User: Which surface of the target does this 74-residue minibinder cover? The target is a fasciclin domain-containing protein from Polaromonas sp.

Target: MLNRRFLIIVTALTALAGCATPSNPVSVADAIAAKPQLSTLSSLLAKSGLADSLKESGPFTVFAPSNEAFAKVPAKIMEGLTSDPAKLKAVLSYHVIAGKLMAADIKNGNSKTVNGASIALAKAGDFVTVEEALVQTPDIRAGNGVVHIVDSVLLPPASR

Starting binder: SLEEYMEDYKEYKAKAERLWNKLKKKFKNLRVELKEFLTPESIEFEIVGYDKNGRIKLYVYFFNGKIVDLRIWQ

Here is the predicted structure of the unmutated complex.
């Protein structure tokens, strides 16, 4: 069941303060929370408990699906994820690598995720893939890592 | 088992096709082909993009659902 109580917490009353503090987000979790196009991911990170882990020292690399990427996930799969925090955490952890990988540091090959399963990374010039997902916006910096916005949700192989 | 192999094939093919469709859209000036190679031990796909002269400008190789090579030539 989706939690609609976020409407009370998310107010635009502070929009006028946008120029007051031009600082980088402390964590990748904060960087994600600050991006409107990543609001679905931010909510799911909180629900799974992974958001707190991503505020720790890191470093972390997060391949962050946009809201449009989540909209392409079949509703039955989304219901399965949102109803099971442990499964949600496993899927979201598949999007996280321990370490800081700027787009320039990405090389063709497999990288181990926090989930434990590997993801395939590939790069040719500015063109970067993570499995079949394309990186849309690379190199969103945070104090404990980097976020890359991707155009598809990454689903790990069946695991238990 | 054969059932697991067929499930993997469906999954890996769908994954390759999603990337293939994205690449056709991104590289409209290339003829972008998807090829499959199946053995009892592996499920492999290649995406190959050719220019007007038949030269390869784009290459992607999948081994059992993982991209192990991606190259783009200018």
């Amino acid at each position: 069941m989706l939690n609609r109580r976020f409407l009370i917490i998310v107010t635009a009353l502070t929009a006028l303060a946008g120029c007051a503090t031009p600082s980088n987000p402390v964590s990748v979790a904060d960087a994600i929370a600050a991006k409107p196009q990543l609001s679905t991911l931010s909510s799911l990170l909180a629900k799974s408990g992974l958001a707190d882990s991503l505020k720790e020292s890191g470093p972390f690399t997060v391949f962050a699906p946009s809201n449009e990427a989540f909209a392409k996930v079949p509703a039955k799969i989304m219901e399965g994820l949102t109803s099971d925090p442990a499964k949600l955490k496993a899927v979201l952890s598949y999007h996280v690598i321990a370490g800081k990988l700027m787009a320039a540091d990405i090389k063709n090959g497999n990288s181990k995720t926090v989930n434990g399963a590997s993801i395939a990374l590939a790069k040719a010039g500015d063109f970067v893939t993570v499995e079949e997902a394309l990186v849309q916006t690379p190199d969103i910096r945070a104090g404990n890592g980097v976020v890359h916005i991707v155009d598809s949700v990454l689903l790990p192989p069946a695991s238990r | 088992s054969l059932e697991e192999y067929m499930e993997d094939y469906k999954e890996y093919k769908a994954k390759a096709e999603r990337l293939w469709n994205k690449l056709k859209k991104k590289f409209k000036n290339l003829r972008v082909e998807l090829k499959e190679f199946l053995t009892p031990e592996s499920i492999e796909f290649e995406i190959v993009g050719y220019d007007k002269n038949g030269r390869i400008k784009l290459y992607v190789y999948f081994f059992n659902g993982k991209i192990v090579d991606l190259r783009i030539w200018q």

Reply: It covers a stretch of strands and the neighboring loops. The binder's first helix lies across the target's acidic Glu131, Glu132 and Asp151, while its fourth strand meets the target's Ala120, Ala122, Ala124 and Phe127. All structures and binding effects here are computed, and none has been measured in an experiment.

User: In the binder, Asn64 sits in a loop with no steady target contact, and Arg71, on the fourth strand, grazes target Ala124. Does N64F+R71A push predicted affinity up or down?

Reply: Up, and this mutant becomes the baseline. Phe64 finds no lasting partner and Ala71 still only grazes, but binder Leu70 now rests against target Ala124. Removing the long arginine may let the strand settle, though neither change can be credited alone.

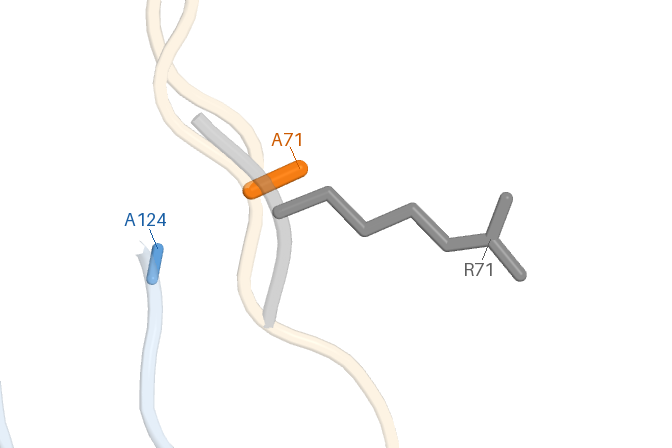
R71A beside target Ala124, with the old side chain gray, the new one orange and target residues blue. Only one of the repeated predictions is pictured each time, with dashes for its possible hydrogen bonds; the text goes by what most predictions agree on, which may be fewer bonds.

User: The binder's helical Asp8 forms a salt bridge with target Arg160, and its loop residue Phe27 brushes target Phe127. Would D8K+F27Y be a step backward?

Reply: Yes, predicted binding worsens sharply, and no reliable bound arrangement emerges. Lysine facing arginine would turn attraction into repulsion, a plausible cause, although the tyrosine may contribute.

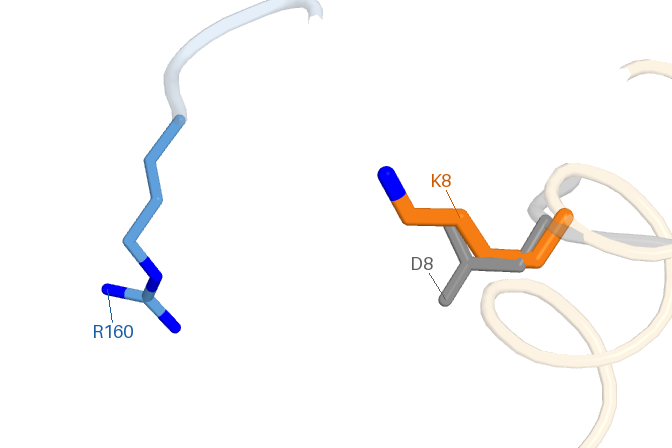
D8K beside target Arg160.

User: Lys26 on the binder's helix leans on target Phe127, while Val68 on its fourth strand skims target Asn108. Would K26R+V68Q help or hurt?

Reply: Help, by the prediction, so both changes join the baseline. Each position keeps its partner, and binder Lys66 picks up a hydrogen bond to target Tyr94. Arginine's flat end may suit an aromatic ring, but its share of the gain is unknown.

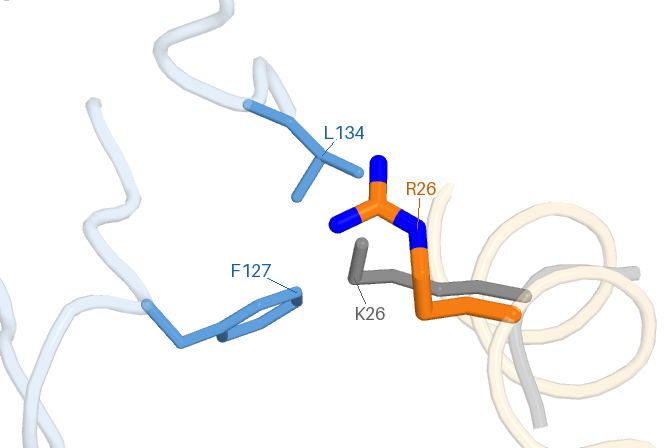
K26R with target Phe127 and Leu134.

User: Binder Glu4, early in the helix, lies against target Arg160 in a salt bridge, and binder Ile72, on the fourth strand, contacts target Ala124 and Phe127. Could E4Q+I72F cost some grip?

Reply: Yes, the modelled grip loosens. Gln4 has no steady contact, while Phe72 additionally reaches target Ala122. The binder shifts, gaining some contacts, but its Lys66 loses target Tyr94 and Ala120. The bulkier ring or the missing bridge could be responsible.

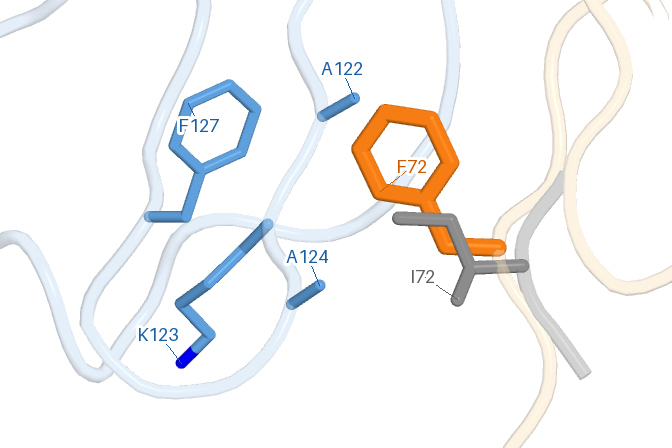
I72F with target Ala122, Lys123, Ala124 and Phe127, the old binder laid onto the new pose.

User: Besides that Glu4 bridge, the helix has Lys15, which touches target Glu131 and Glu132 and pairs with the former's charge. Which way does E4Y+K15Y move expected affinity?

Reply: Far down. Tyr4 has no stable partner. Tyr15 hydrogen-bonds to target Glu131 and Arg160, but binder Lys22 and Lys66 lose contacts. Neutral hydrogen bonds probably make a poor replacement for the salt bridges.

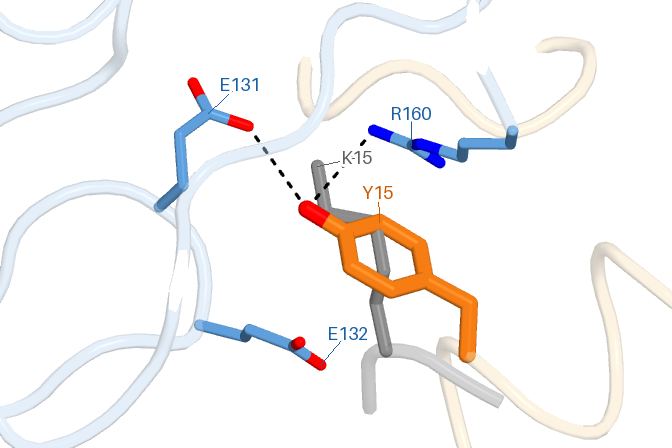
K15Y with target Glu131, Glu132 and Arg160.

User: Leu70 on the binder's fourth strand nestles against target Ala122, Lys123, Ala124 and Phe127. Would L70A set the binder back?

Reply: Yes, computed binding weakens. Ala70 only skims the target around Ala120 to Ala122, and contacts rearrange elsewhere. Alanine seems too short to cover this largely nonpolar patch.

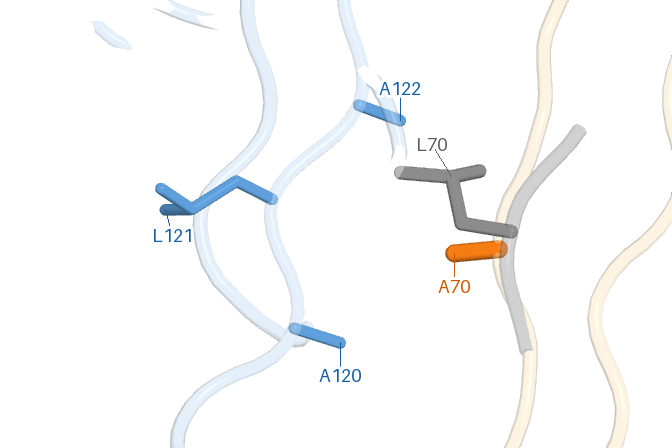
L70A with target Ala120, Leu121 and Ala122, the old binder laid onto the new pose.

User: Back to binder Glu4 and its bridge to target Arg160: would E4N help or hurt the interaction?

Reply: It is predicted to help, and this is the new baseline. Asn4 gives up the bridge but stays against Arg160, which now also touches binder Glu7 and forms a salt bridge with binder Glu11. The shorter side chain may let the arginine settle among the acids farther along the helix.

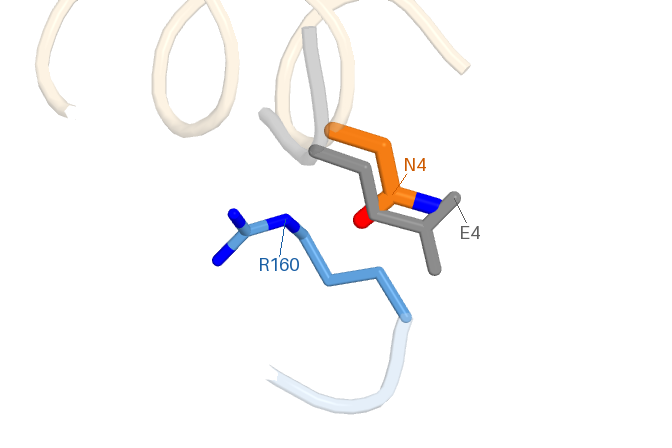
E4N beside target Arg160.

User: Binder Lys22, on the helix, forms a salt bridge with target Asp151, touches Leu134, and hydrogen-bonds to Ser152 and the Glu132 backbone, though the target's like-charged Lys72 is close. Binder Gly65, in a loop, grazes target Glu131. Could K22Q+G65Q weaken the hold?

Reply: Yes, severely in the prediction, which cannot place the binder with confidence. Glutamine lacks the charge that probably anchors this network, though replacing a flexible glycine could also strain the loop.

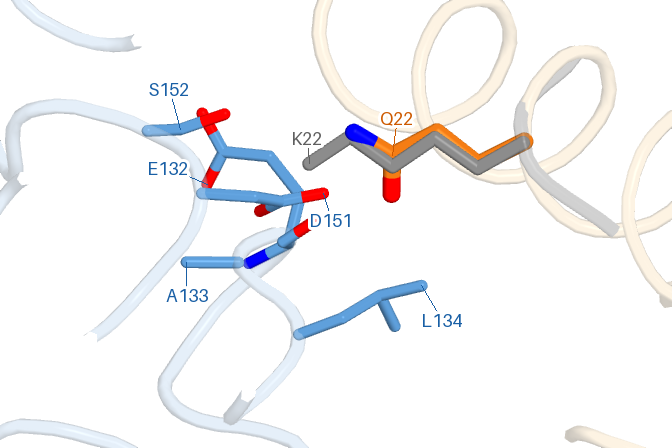
K22Q with target Glu132, Leu134, Asp151 and Ser152, the mutant laid onto the earlier pose.

User: Binder Glu11 now pairs with target Arg160. Does E11F raise or lower predicted affinity?

Reply: It lowers it. Phe11 rests on target Pro157, while target Arg160 bridges to binder Glu7 and hydrogen-bonds to binder Asn4. These apparently fail to repay the loss of the original charge pair.

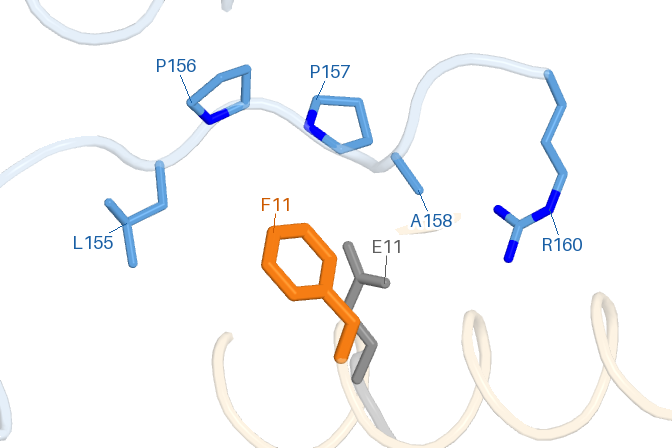
E11F with target Leu155, Pro156, Pro157, Ala158 and Arg160.

User: Would K15Y alone, replacing the lysine that bridges to target Glu131, be a step backward?

Reply: Yes, modelled binding falls steeply, leaving no dependable pose. This isolates position 15: a bulky neutral ring seems ill suited to the target's adjacent glutamates.

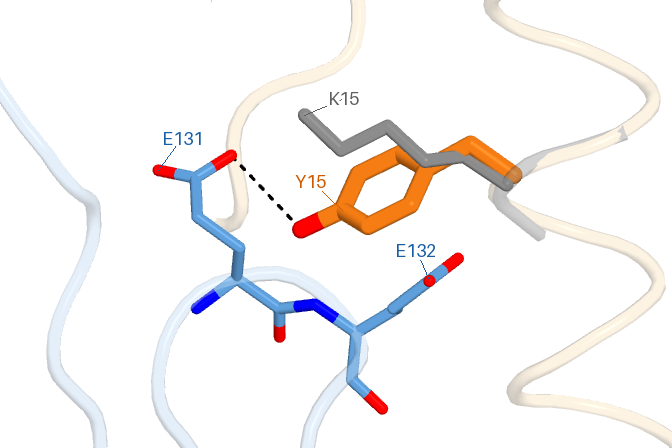
K15Y with target Glu131 and Glu132.

User: Binder Lys15 faces those glutamates, and Leu23 on the same helix touches target Phe127. Would K15R+L23R help or hurt?

Reply: Hurt badly, according to the prediction, with no convincing complex. Arg15 keeps the charge but alters the shape, and Arg23 puts charge into a nonpolar contact. Either could be the cause.

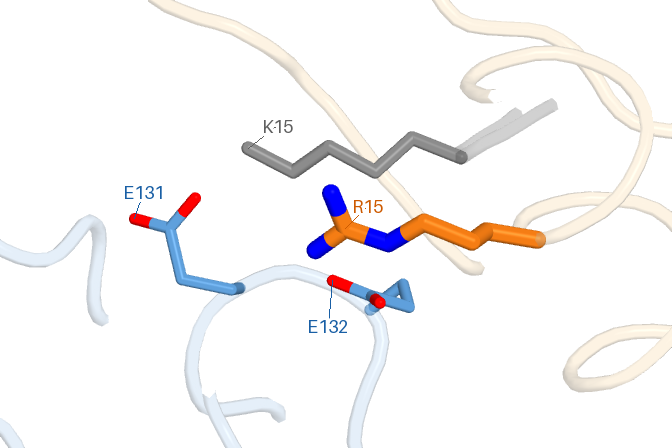
K15R with target Glu131 and Glu132, the mutant laid onto the earlier pose.

User: Binder Asp8 pairs with target Arg160, and binder Lys22 with target Asp151. Could D8Y+K22L cost the binder some grip?

Reply: Yes, much of its predicted grip, and its placement becomes uncertain. Neither replacement can form a salt bridge, and leucine's side chain cannot donate lysine's hydrogen bonds, which likely adds to the damage.

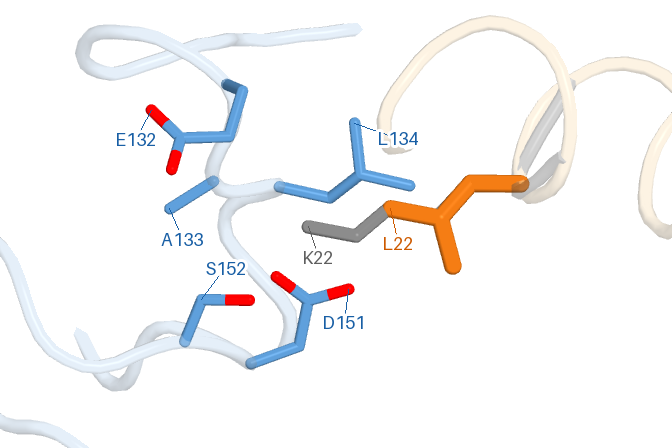
K22L with target Glu132, Leu134, Asp151 and Ser152, the mutant laid onto the earlier pose.

User: In this baseline, binder Asn4 lies against target Arg160, and binder Arg26 only brushes target Phe127. Does N4S+R26E send expected affinity up or down?

Reply: Down. Ser4 scarcely reaches Arg160, and binder Glu7 loses its contact there. Glu26 lightly touches target Phe127 and Leu134. Looser packing around the arginine, or added negative charge near an acidic surface, might explain it.

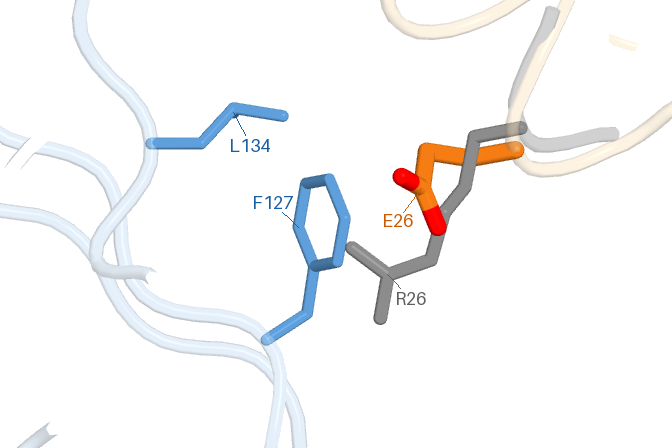
R26E with target Phe127 and Leu134.

User: Binder Glu11 bridges to target Arg160, and Asp69 on the binder's fourth strand skims target Asn108. Would E11L+D69N be a setback?

Reply: Yes, predicted binding worsens. Leu11 has no steady partner, Asn69 still skims Asn108, and binder Glu7 slips off Arg160. As with E11F, the lost salt bridge is a likely cause, though it is not isolated here.

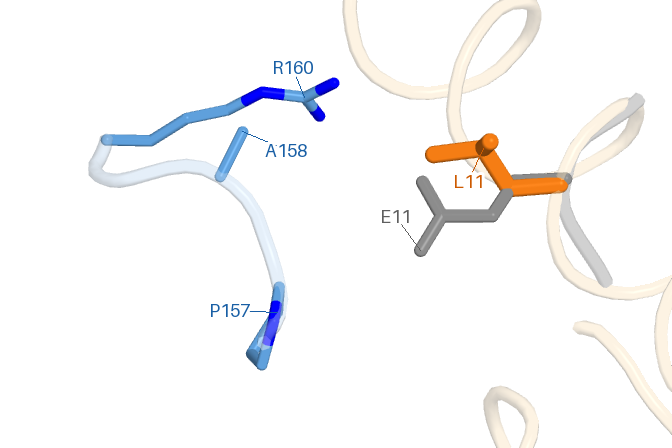
E11L with target Pro157, Ala158 and Arg160.

User: Ile67 on the binder's fourth strand lightly touches target Ala120, Ala122, Thr129 and Glu131. Would I67M help or hurt?

Reply: Hurt, and the computed loss is large. Met67 grazes target Asn110, Ala120 and Glu131, while binder Lys66 comes off target Ala120 and binder Glu7 off target Arg160. These differences hardly explain the size of the drop. Perhaps branched isoleucine supports the strand better than flexible methionine.

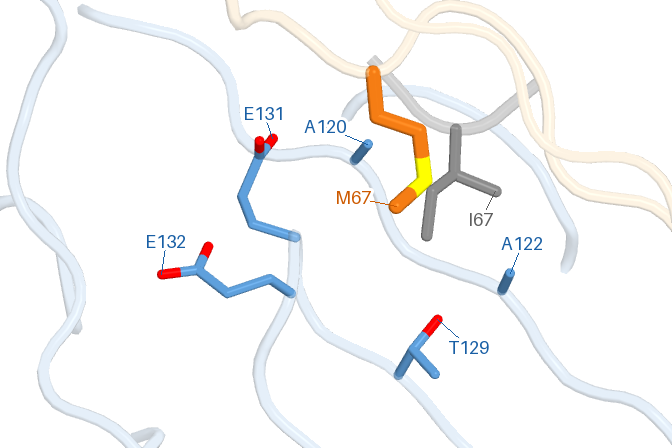
I67M with target Ala120, Ala122, Thr129, Glu131 and Glu132.

User: Binder Glu11 and Lys15 pair with target Arg160 and Glu131, respectively. Could E11V+K15E loosen the grip?

Reply: Yes, the predicted grip loosens greatly, and no trustworthy pose remains. Valine cannot keep its position's bridge, and Glu15 would probably be repelled by the target's glutamates.

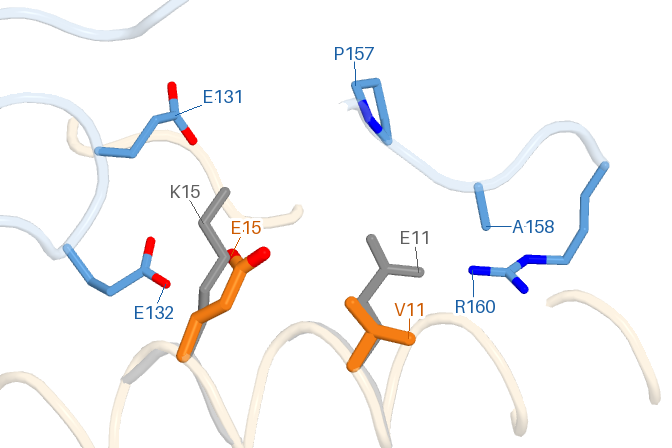
E11V+K15E with target Glu131, Glu132, Pro157, Ala158 and Arg160, the mutant laid onto the earlier pose.

User: Binder Glu7 rests against target Arg160, and binder Lys15 against target Glu131 and Glu132. Does E7D+K15R push modelled affinity up or down?

Reply: Far down. Arg15 keeps the bridge to Glu131 but loses lysine's close packing. Asp7 has no steady contact, and binder Glu11 loses its bridge to Arg160. Both changes preserve charge, which suggests that length and shape matter too.

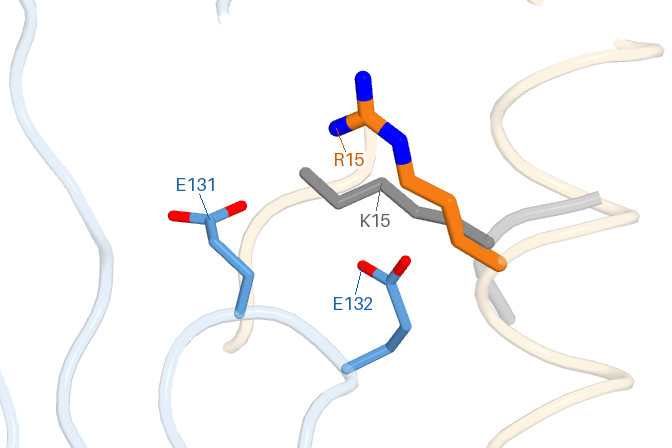
K15R with target Glu131 and Glu132.

User: Which design comes out best, and what does this target want from a binder?

Reply: The best carries E4N+K26R+N64F+V68Q+R71A and is predicted to bind far better than the start.

Final binder: SLENYMEDYKEYKAKAERLWNKLKKRFKNLRVELKEFLTPESIEFEIVGYDKNGRIKLYVYFFFGKIQDLAIWQ

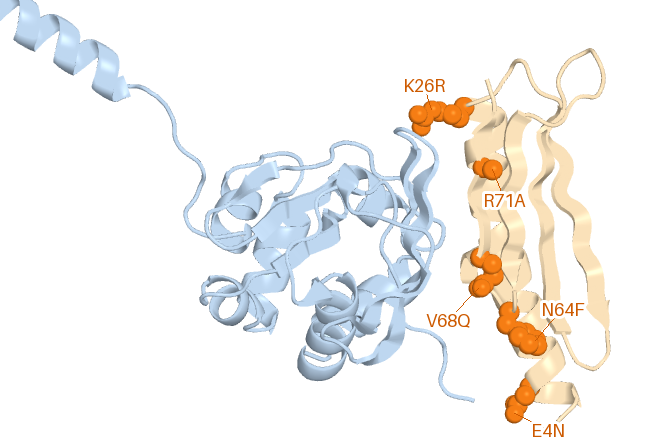
The whole final complex, with the target pale blue, the binder pale orange and side chains that differ from the start as orange spheres.

The predictions favor a helix with two charged zones. Binder Lys15, Arg18 and Lys22 pair with target Glu131, Glu132 and Asp151, respectively, and binder Lys66 joins in at Glu131 from the strand. Binder Asn4, Glu7, Asp8 and Glu11 gather around target Arg160, with a small neutral amide preferred at position 4 and an acid at 11.

They also favor nonpolar cover for the target's strands: binder Leu23, Phe27, Leu70 and Ile72 surround target Phe127, and isoleucine suits position 67 despite its light contacts. Binder Arg26, Phe64, Gln68 and Ala71 arrive in pairs, so their individual value is unknown.

The single changes argue against an aromatic ring at binder position 11 or 15, methionine at 67 and alanine at 70. With less certainty, the paired changes argue against replacing binder Asp8 or Lys22, putting charge at 23, enlarging 72, or assuming that arginine can stand in for lysine at 15.